Fitting a helical minibinder to a hemerythrin-like domain

A surface that mixes hydrocarbon with charge poses a double problem: a partner must cover the nonpolar patches without stranding polar groups away from water. The target here, a hemerythrin-like domain-containing protein from Sordariomycetes, presents such a mixture across its helices and loops. All the structures and binding outcomes described are computed, and none is measured.

Target sequence: MASISDAITKDHRDLKEYYNEVVTSTDLDHQQRYGNQFTWELARHSVGEELIVYPAFEKYLGPKELLKEFQNMKPKEPEYIPKLKELWAVLSKHIEEEEHSDLPALEGALQKHTGDSESMAKTFGLTKAFVPSRSHPSAGEHPPFETVMGLITAPIDHIADIFRKFPNKTISPNPSTK

Starting minibinder, 65 residues: SLEEFLDEARRTVRQTRDSRTIAGVLIAVMEAIEEYAGRGDDEKMQQAMDALMEVLLIVLKARNQ

Structure prediction before any mutation:
Amino acid sequence: MASISDAITKDHRDLKEYYNEVVTSTDLDHQQRYGNQFTWELARHSVGEELIVYPAFEKYLGPKELLKEFQNMKPKEPEYIPKLKELWAVLSKHIEEEEHSDLPALEGALQKHTGDSESMAKTFGLTKAFVPSRSHPSAGEHPPFETVMGLITAPIDHIADIFRKFPNKTISPNPSTK
Amino acid sequence: SLEEFLDEARRTVRQTRDSRTIAGVLIAVMEAIEEYAGRGDDEKMQQAMDALMEVLLIVLKARNQ
Repeated sequence: MASISDAITKDHRDLKEYYNEVVTSTDLDHQQRYGNQFTWELARHSVGEELIVYPAFEKYLGPKELLKEFQNMKPKEPEYIPKLKELWAVLSKHIEEEEHSDLPALEGALQKHTGDSESMAKTFGLTKAFVPSRSHPSAGEHPPFETVMGLITAPIDHIADIFRKFPNKTISPNPSTK
Repeated sequence: SLEEFLDEARRTVRQTRDSRTIAGVLIAVMEAIEEYAGRGDDEKMQQAMDALMEVLLIVLKARNQ
């Protein structure tokens, strides 16, 4: 069974591949398709990190300090490709630190808890599949605020139950496959 | 409206480091993307994709080490 470190590292390799498709192409449609794929998969990956991985760092390693002030993030609307490149720069720094420091520390702590890394990897994968199960094609309505507020205020164990009740066999649509 | 929804998403992730709130915002924007993609509304789908990229940038900058 793959470890949580293996699962996260695989996502990072996939994300790098999608990014490379954008920056090595001069075809605008190709760039948009793979830029959308990159953004989509990064969002899925980030949901898994927020719900599964970051709580595990705190649980097994104690509070990990991210001394960040919320800076004024009133964006000046950069063009699509420059914004993607800025995102990649931030993400690359995150990946490097995560693969070379954070994940090895987490795996070391998990050694005392047989099977926890593999269980976490499985839950992480199920968590990433969450969005397709909730977006079966149906009426063409905006997502209701009630659904968003429910997720925002739900206990963490309730969110995990949502992910496990109806595993979606349909992988999310790939917005880049026009 | 989609514009108001996306503005709320950006505002919310600027105001919090709570992981559940951040995940909820990401999920909600992703659901909007899938809904418009399923309806064939490419313009609104792309508008939500662009907003998702901006939301991710905000979130990852806040998580920066």

The binder engages mainly through its second and third helices. Helix 2 lies against target Trp40, Ala43, Val47 and Glu50, while helix 3 runs along target Thr39, Lys83, Leu87 and Val90. Each mutant is compared with the parent sequence, meaning the best design up to that point. Residues belong to the binder unless assigned to the target.

S19H+E54D is computed to be favorable. On helix 2, Ser19 contacts only target Glu50; the larger histidine keeps that hydrogen bond, adds one to target Glu58, and rests against target Tyr54 and Pro55. On helix 3, Asp54 remains near the like charge of target Glu77 but gains a salt bridge to target Lys83. The binder also shifts, and either substitution could be responsible. Both enter the parent sequence.

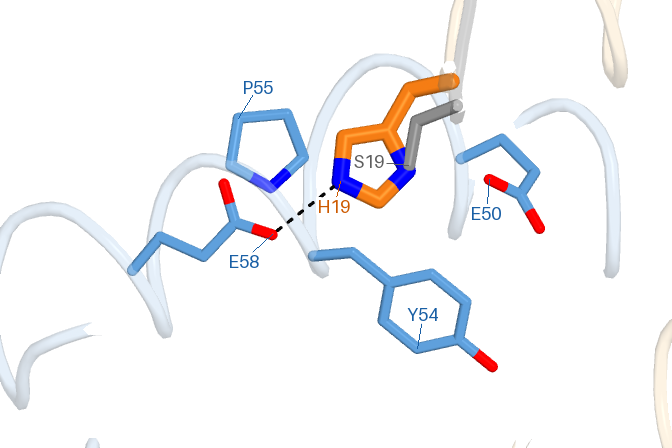
S19H, with the old side chain in gray, the new in orange, and target Glu50, Tyr54, Pro55 and Glu58 in blue. Dashes in these pictures mark polar contacts in a single prediction; the text follows the consensus of the predictions, so the two can differ.

M30Y+Q65Y brings a large predicted loss, leaving no reliable docked arrangement. Met30 of helix 2 normally nestles among target Trp40, Ala43, Arg44, Val131 and Pro132, whereas the terminal Gln65 has no lasting partner. The likelier cause is a rigid ring crowding a space that suits flexible methionine.

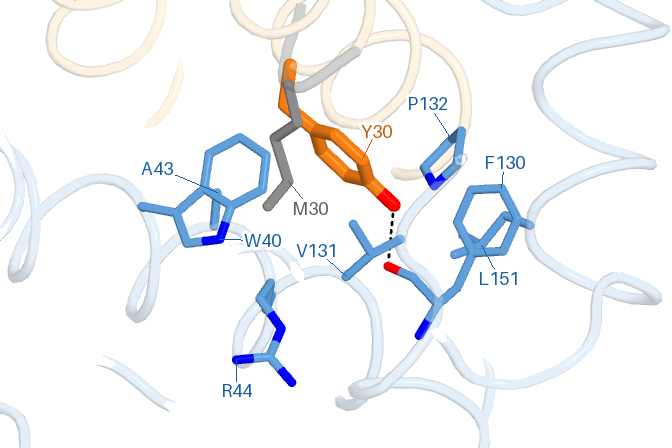
M30Y among target Trp40, Ala43, Arg44, Val131 and Pro132.

A37K+D42N+M53Q leaves predicted binding essentially unchanged and is not kept. Lys37 newly reaches the backbone of target Pro175, and position 42 stays out of contact. On helix 3, Gln53 gives up methionine's contact with target Leu84 but hydrogen-bonds to target Thr39, perhaps an even trade.

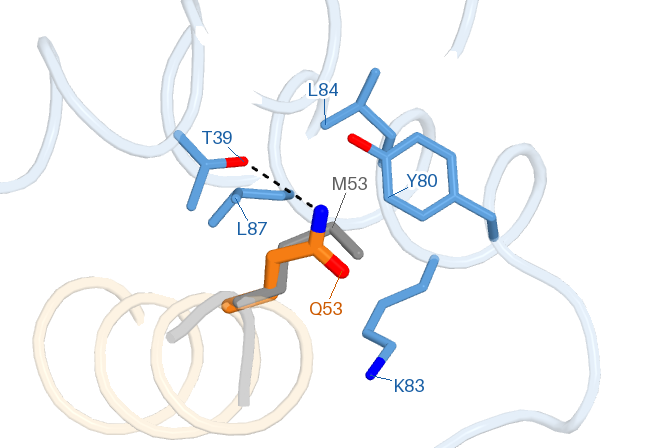
M53Q with target Thr39, Tyr80, Lys83, Leu84 and Leu87.

F5L+K61R is computed to be neutral, so the parent sequence stands. Neither residue at position 5 of helix 1 holds a steady contact. Arg61 reproduces lysine's salt bridge to target Glu86 and its packing against target Met73 and Val90, as befits another long, positive side chain.

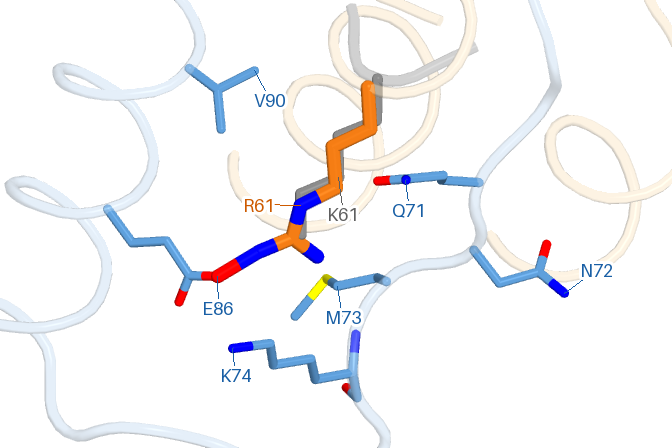
K61R beside target Met73, Glu86 and Val90.

E31D+K61R also makes no appreciable predicted difference and is set aside. Arg61 again stands in for lysine. Where Glu31 of helix 2 only grazes the surface, Asp31 settles against target Arg134 and Pro143, while Arg17 loses touch with target Lys68.

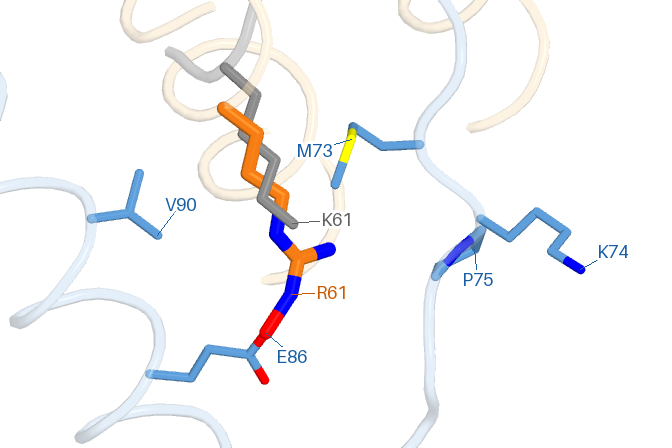
K61R with target Met73, Lys74, Pro75, Glu86 and Val90.

L26I+M49N+D50S is more likely to bind, by the model. The branched Ile26 on helix 2 retains target Val47 and exchanges target Ser46 for the nonpolar Ala43. On helix 3, Asn49 replaces methionine's packing with a hydrogen bond to target Asn36. Ser50 hydrogen-bonds to target Glu77 and Lys83, where aspartate made little contact; a neutral hydroxyl plausibly suits these opposite charges better. As the binder shifts, Gln46 loses its hydrogen bonds to target Gln32 and Asn36. The substitutions cannot be credited separately, and all join the parent sequence.

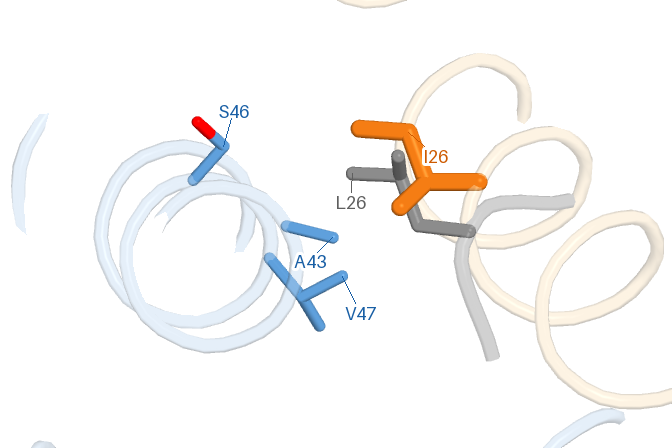
L26I against target Ala43, Ser46 and Val47.

R14H+D54E+Q65E is computed to be unfavorable. His14 on helix 1 merely brushes target Gln71, against which arginine packed, and Glu65 gives up glutamine's contact with target Leu67. Glu54 preserves the salt bridge to target Lys83, so the loosened outer contacts or the accompanying shift may explain the decline.

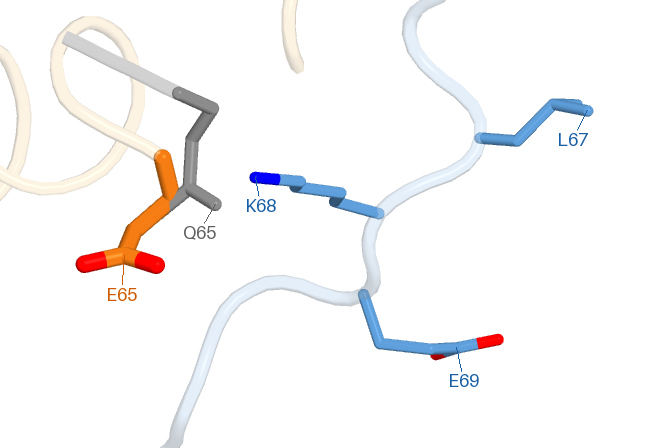
Q65E near target Leu67, Lys68 and Glu69.

For R20L+L60G+R63K the predicted loss is large, and the binder cannot be placed with confidence. Leucine's side chain cannot supply the hydrogen bonds from Arg20 to the backbone of target Ile152 and Ala154. Glycine removes the bulk that Leu60 sets against target Leu91 and His94, and may loosen helix 3. Lys63 keeps the charge of the arginine lying on target Tyr54 and seems the mildest change.

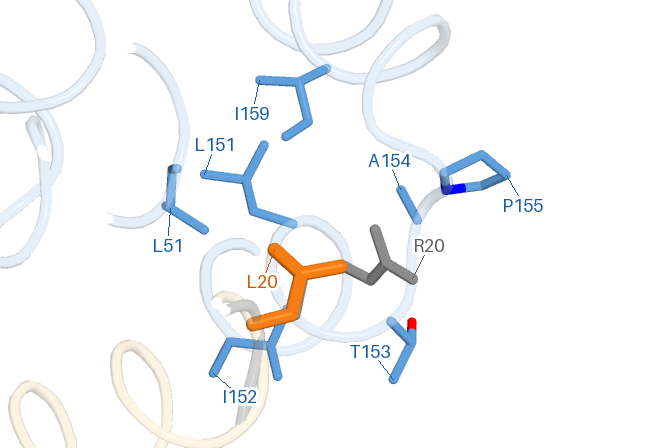
R20L overlaid on the parent complex, with target Ile152, Thr153 and Ala154.

G24K+A62K is less likely to bind, by the model. Unlike glycine, Lys24 on helix 2 hydrogen-bonds to the backbone of target Ile152 and Ala154, while position 62 remains marginal. The binder moves, bringing helix 1 onto target Phe145 but costing Arg20 its packing with target Ile152 and Arg63 its backbone hydrogen bond to target Lys64. Lysine may be competing for a stretch that Arg20 already serves.

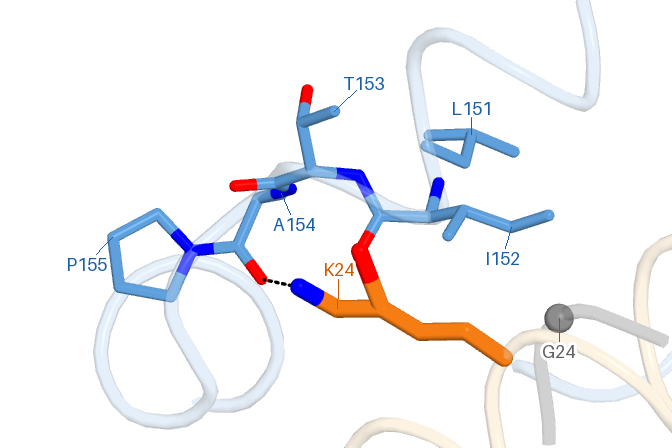
G24K beside target Leu151 through Pro155.

E31R+N64S yields neither a predicted gain nor a loss, and is not retained. Position 31 trades target Phe145 for Ile156. At the end of helix 3, serine forfeits asparagine's hydrogen bond to the backbone of target Val90 and only skims target Lys93 and His94, suggesting that these contacts are dispensable.

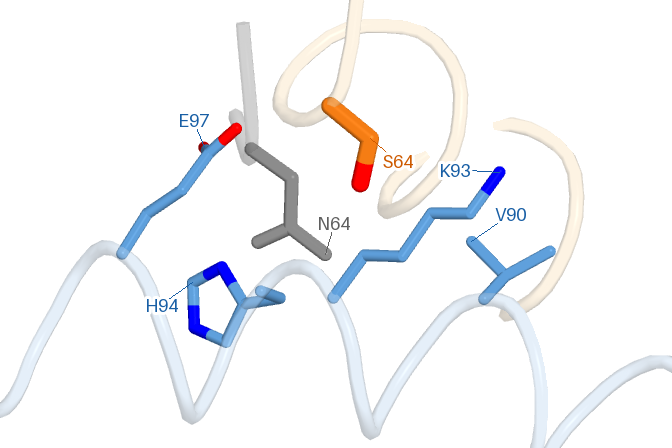
N64S with target Val90, Lys93, His94 and Glu97.

T21W+M45D+N64S is computed to be strongly unfavorable, with no dependable complex. Ser64 is tolerated in the preceding mutant, which points toward the other substitutions. Yet Thr21 has no steady partner and Met45 only grazes target Arg134, so the contacts offer no explanation. The binder's own fold may be disturbed.

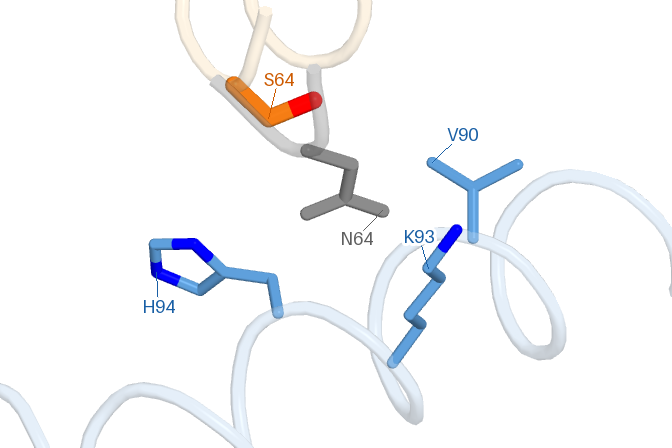
N64S overlaid on the parent complex, with target Val90, Lys93 and His94.

R17E+I33L+L56E is far less likely to bind, by the model, and finds no settled position. The loop residue Arg17, which touches target Leu66, reverses its charge, while position 33, beside target Trp40, stays nonpolar. The chief suspect is Glu56, since leucine there covers target Leu42 and Ala43, whose side chains cannot compensate a buried carboxylate.

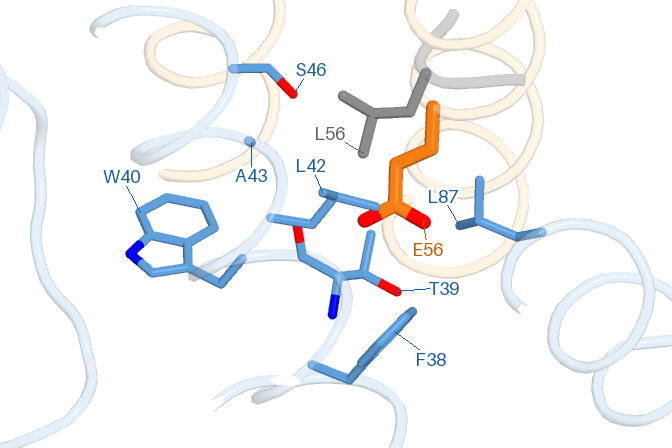
L56E overlaid on the parent complex, with target Thr39, Leu42, Ala43 and Leu87.

I26R+R63E+N64D produces a large predicted loss and no trustworthy docking. Arginine would force a long, charged group into the place of Ile26 against target Ala43 and Val47. The new acids replace Arg63, on target Tyr54, and Asn64, on target Lys93 and His94. Charge burial at position 26 is a plausible cause, though the acids may contribute.

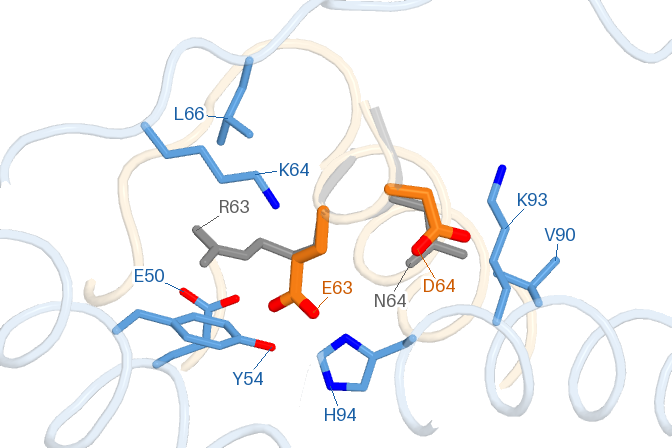
R63E+N64D overlaid on the parent complex, with target Glu50, Tyr54, Lys64, Lys93 and His94.

Q15F+R20I+V59A is computed to be highly unfavorable. Ile20 still touches target Ile152, but arginine's hydrogen bonds to the target backbone disappear and the binder shifts. Positions 15 and 59 lose only glancing contacts. Both mutants with a hydrocarbon at position 20 thus fare badly, suggesting a need for hydrogen-bond donors, although neither isolates the substitution.

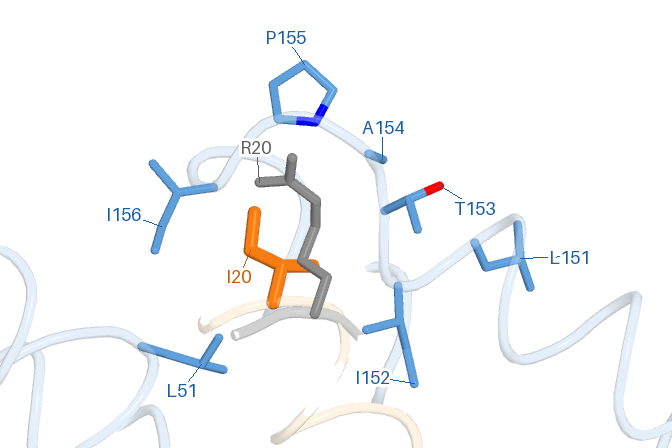
R20I with target Leu51, Ile152, Thr153 and Ala154.

I22F+A28N is about as likely to bind as the parent sequence, by the model, and is not adopted. On helix 2, Phe22 lies against target Glu50 as isoleucine does, and Asn28 just reaches target Ile152, where alanine had no steady contact. The added bulk apparently finds little to engage.

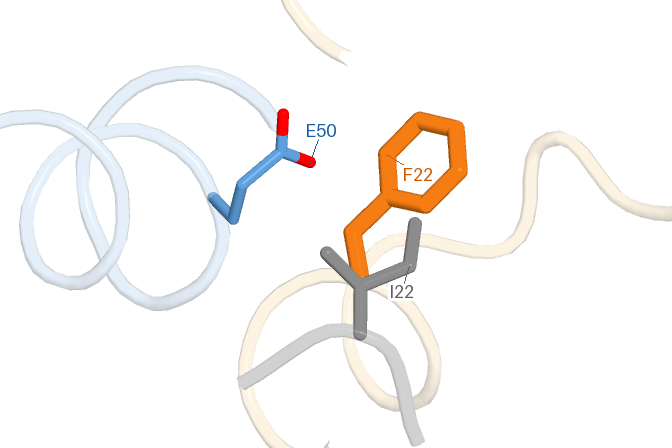
I22F beside target Glu50.

A28N+L60P+R63Q incurs a large predicted loss, with no well-defined complex. Asn28 is tolerated alongside Phe22, so suspicion falls on helix 3. Proline lacks the amide hydrogen that a helix needs and removes the leucine facing target Leu91 and His94, while glutamine replaces the arginine resting on target Tyr54.

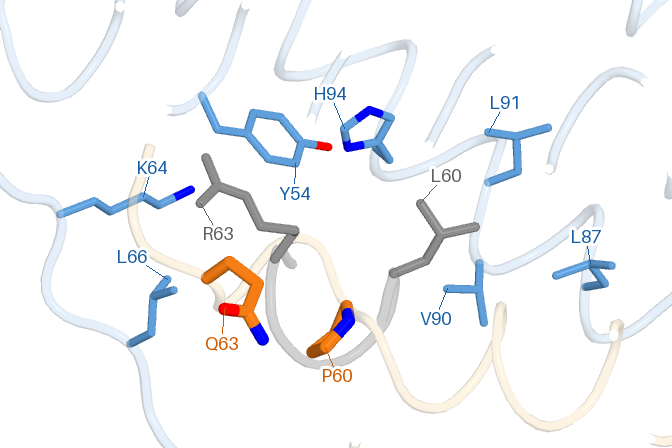
L60P+R63Q overlaid on the parent complex, with target Tyr54, Lys64, Leu91 and His94.

The best design overall carries S19H+L26I+M49N+D50S+E54D. Its interface is confidently modelled, and it represents a large predicted gain over the start.

Final sequence: SLEEFLDEARRTVRQTRDHRTIAGVIIAVMEAIEEYAGRGDDEKMQQANSALMDVLLIVLKARNQ

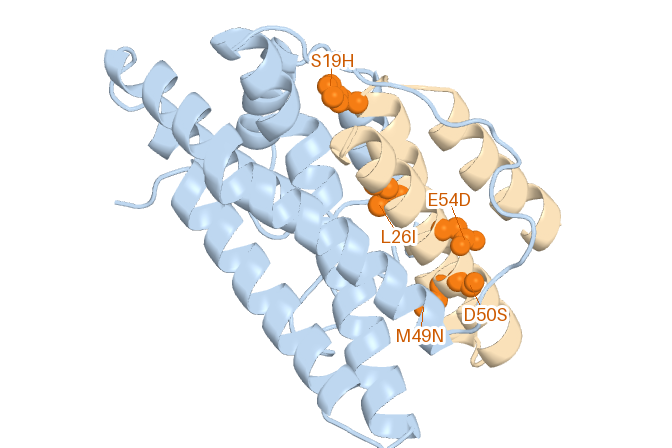
The final complex, with the target in pale blue, the binder in pale orange, and side chains that differ from the start as orange spheres.

For this target, the predictions favor a center of aliphatic side chains on unbroken helices: Ile26 and Met30 over target Trp40, Ala43 and Val47, Leu56 against target Leu42, and Leu60 against target Leu91 and His94. Around it they favor polar groups with specific partners: His19 for target Glu50 and Glu58, Arg20 for the backbone of target Ile152 and Ala154, Asn49 for target Asn36, and Ser50 and Asp54 for target Lys83. Either lysine or arginine at position 61 serves target Glu86, and positions 22, 28, 31, 53 and 64 accept some variation.

Because the substitutions come in groups, the cautions are inferences. The predictions argue against charge at binder positions 26 and 56, a bulky ring at 30, glycine or proline at 60, a hydrocarbon at 20, and a long side chain at 24. They favor new contacts that leave the nonpolar center and its polar anchors in place.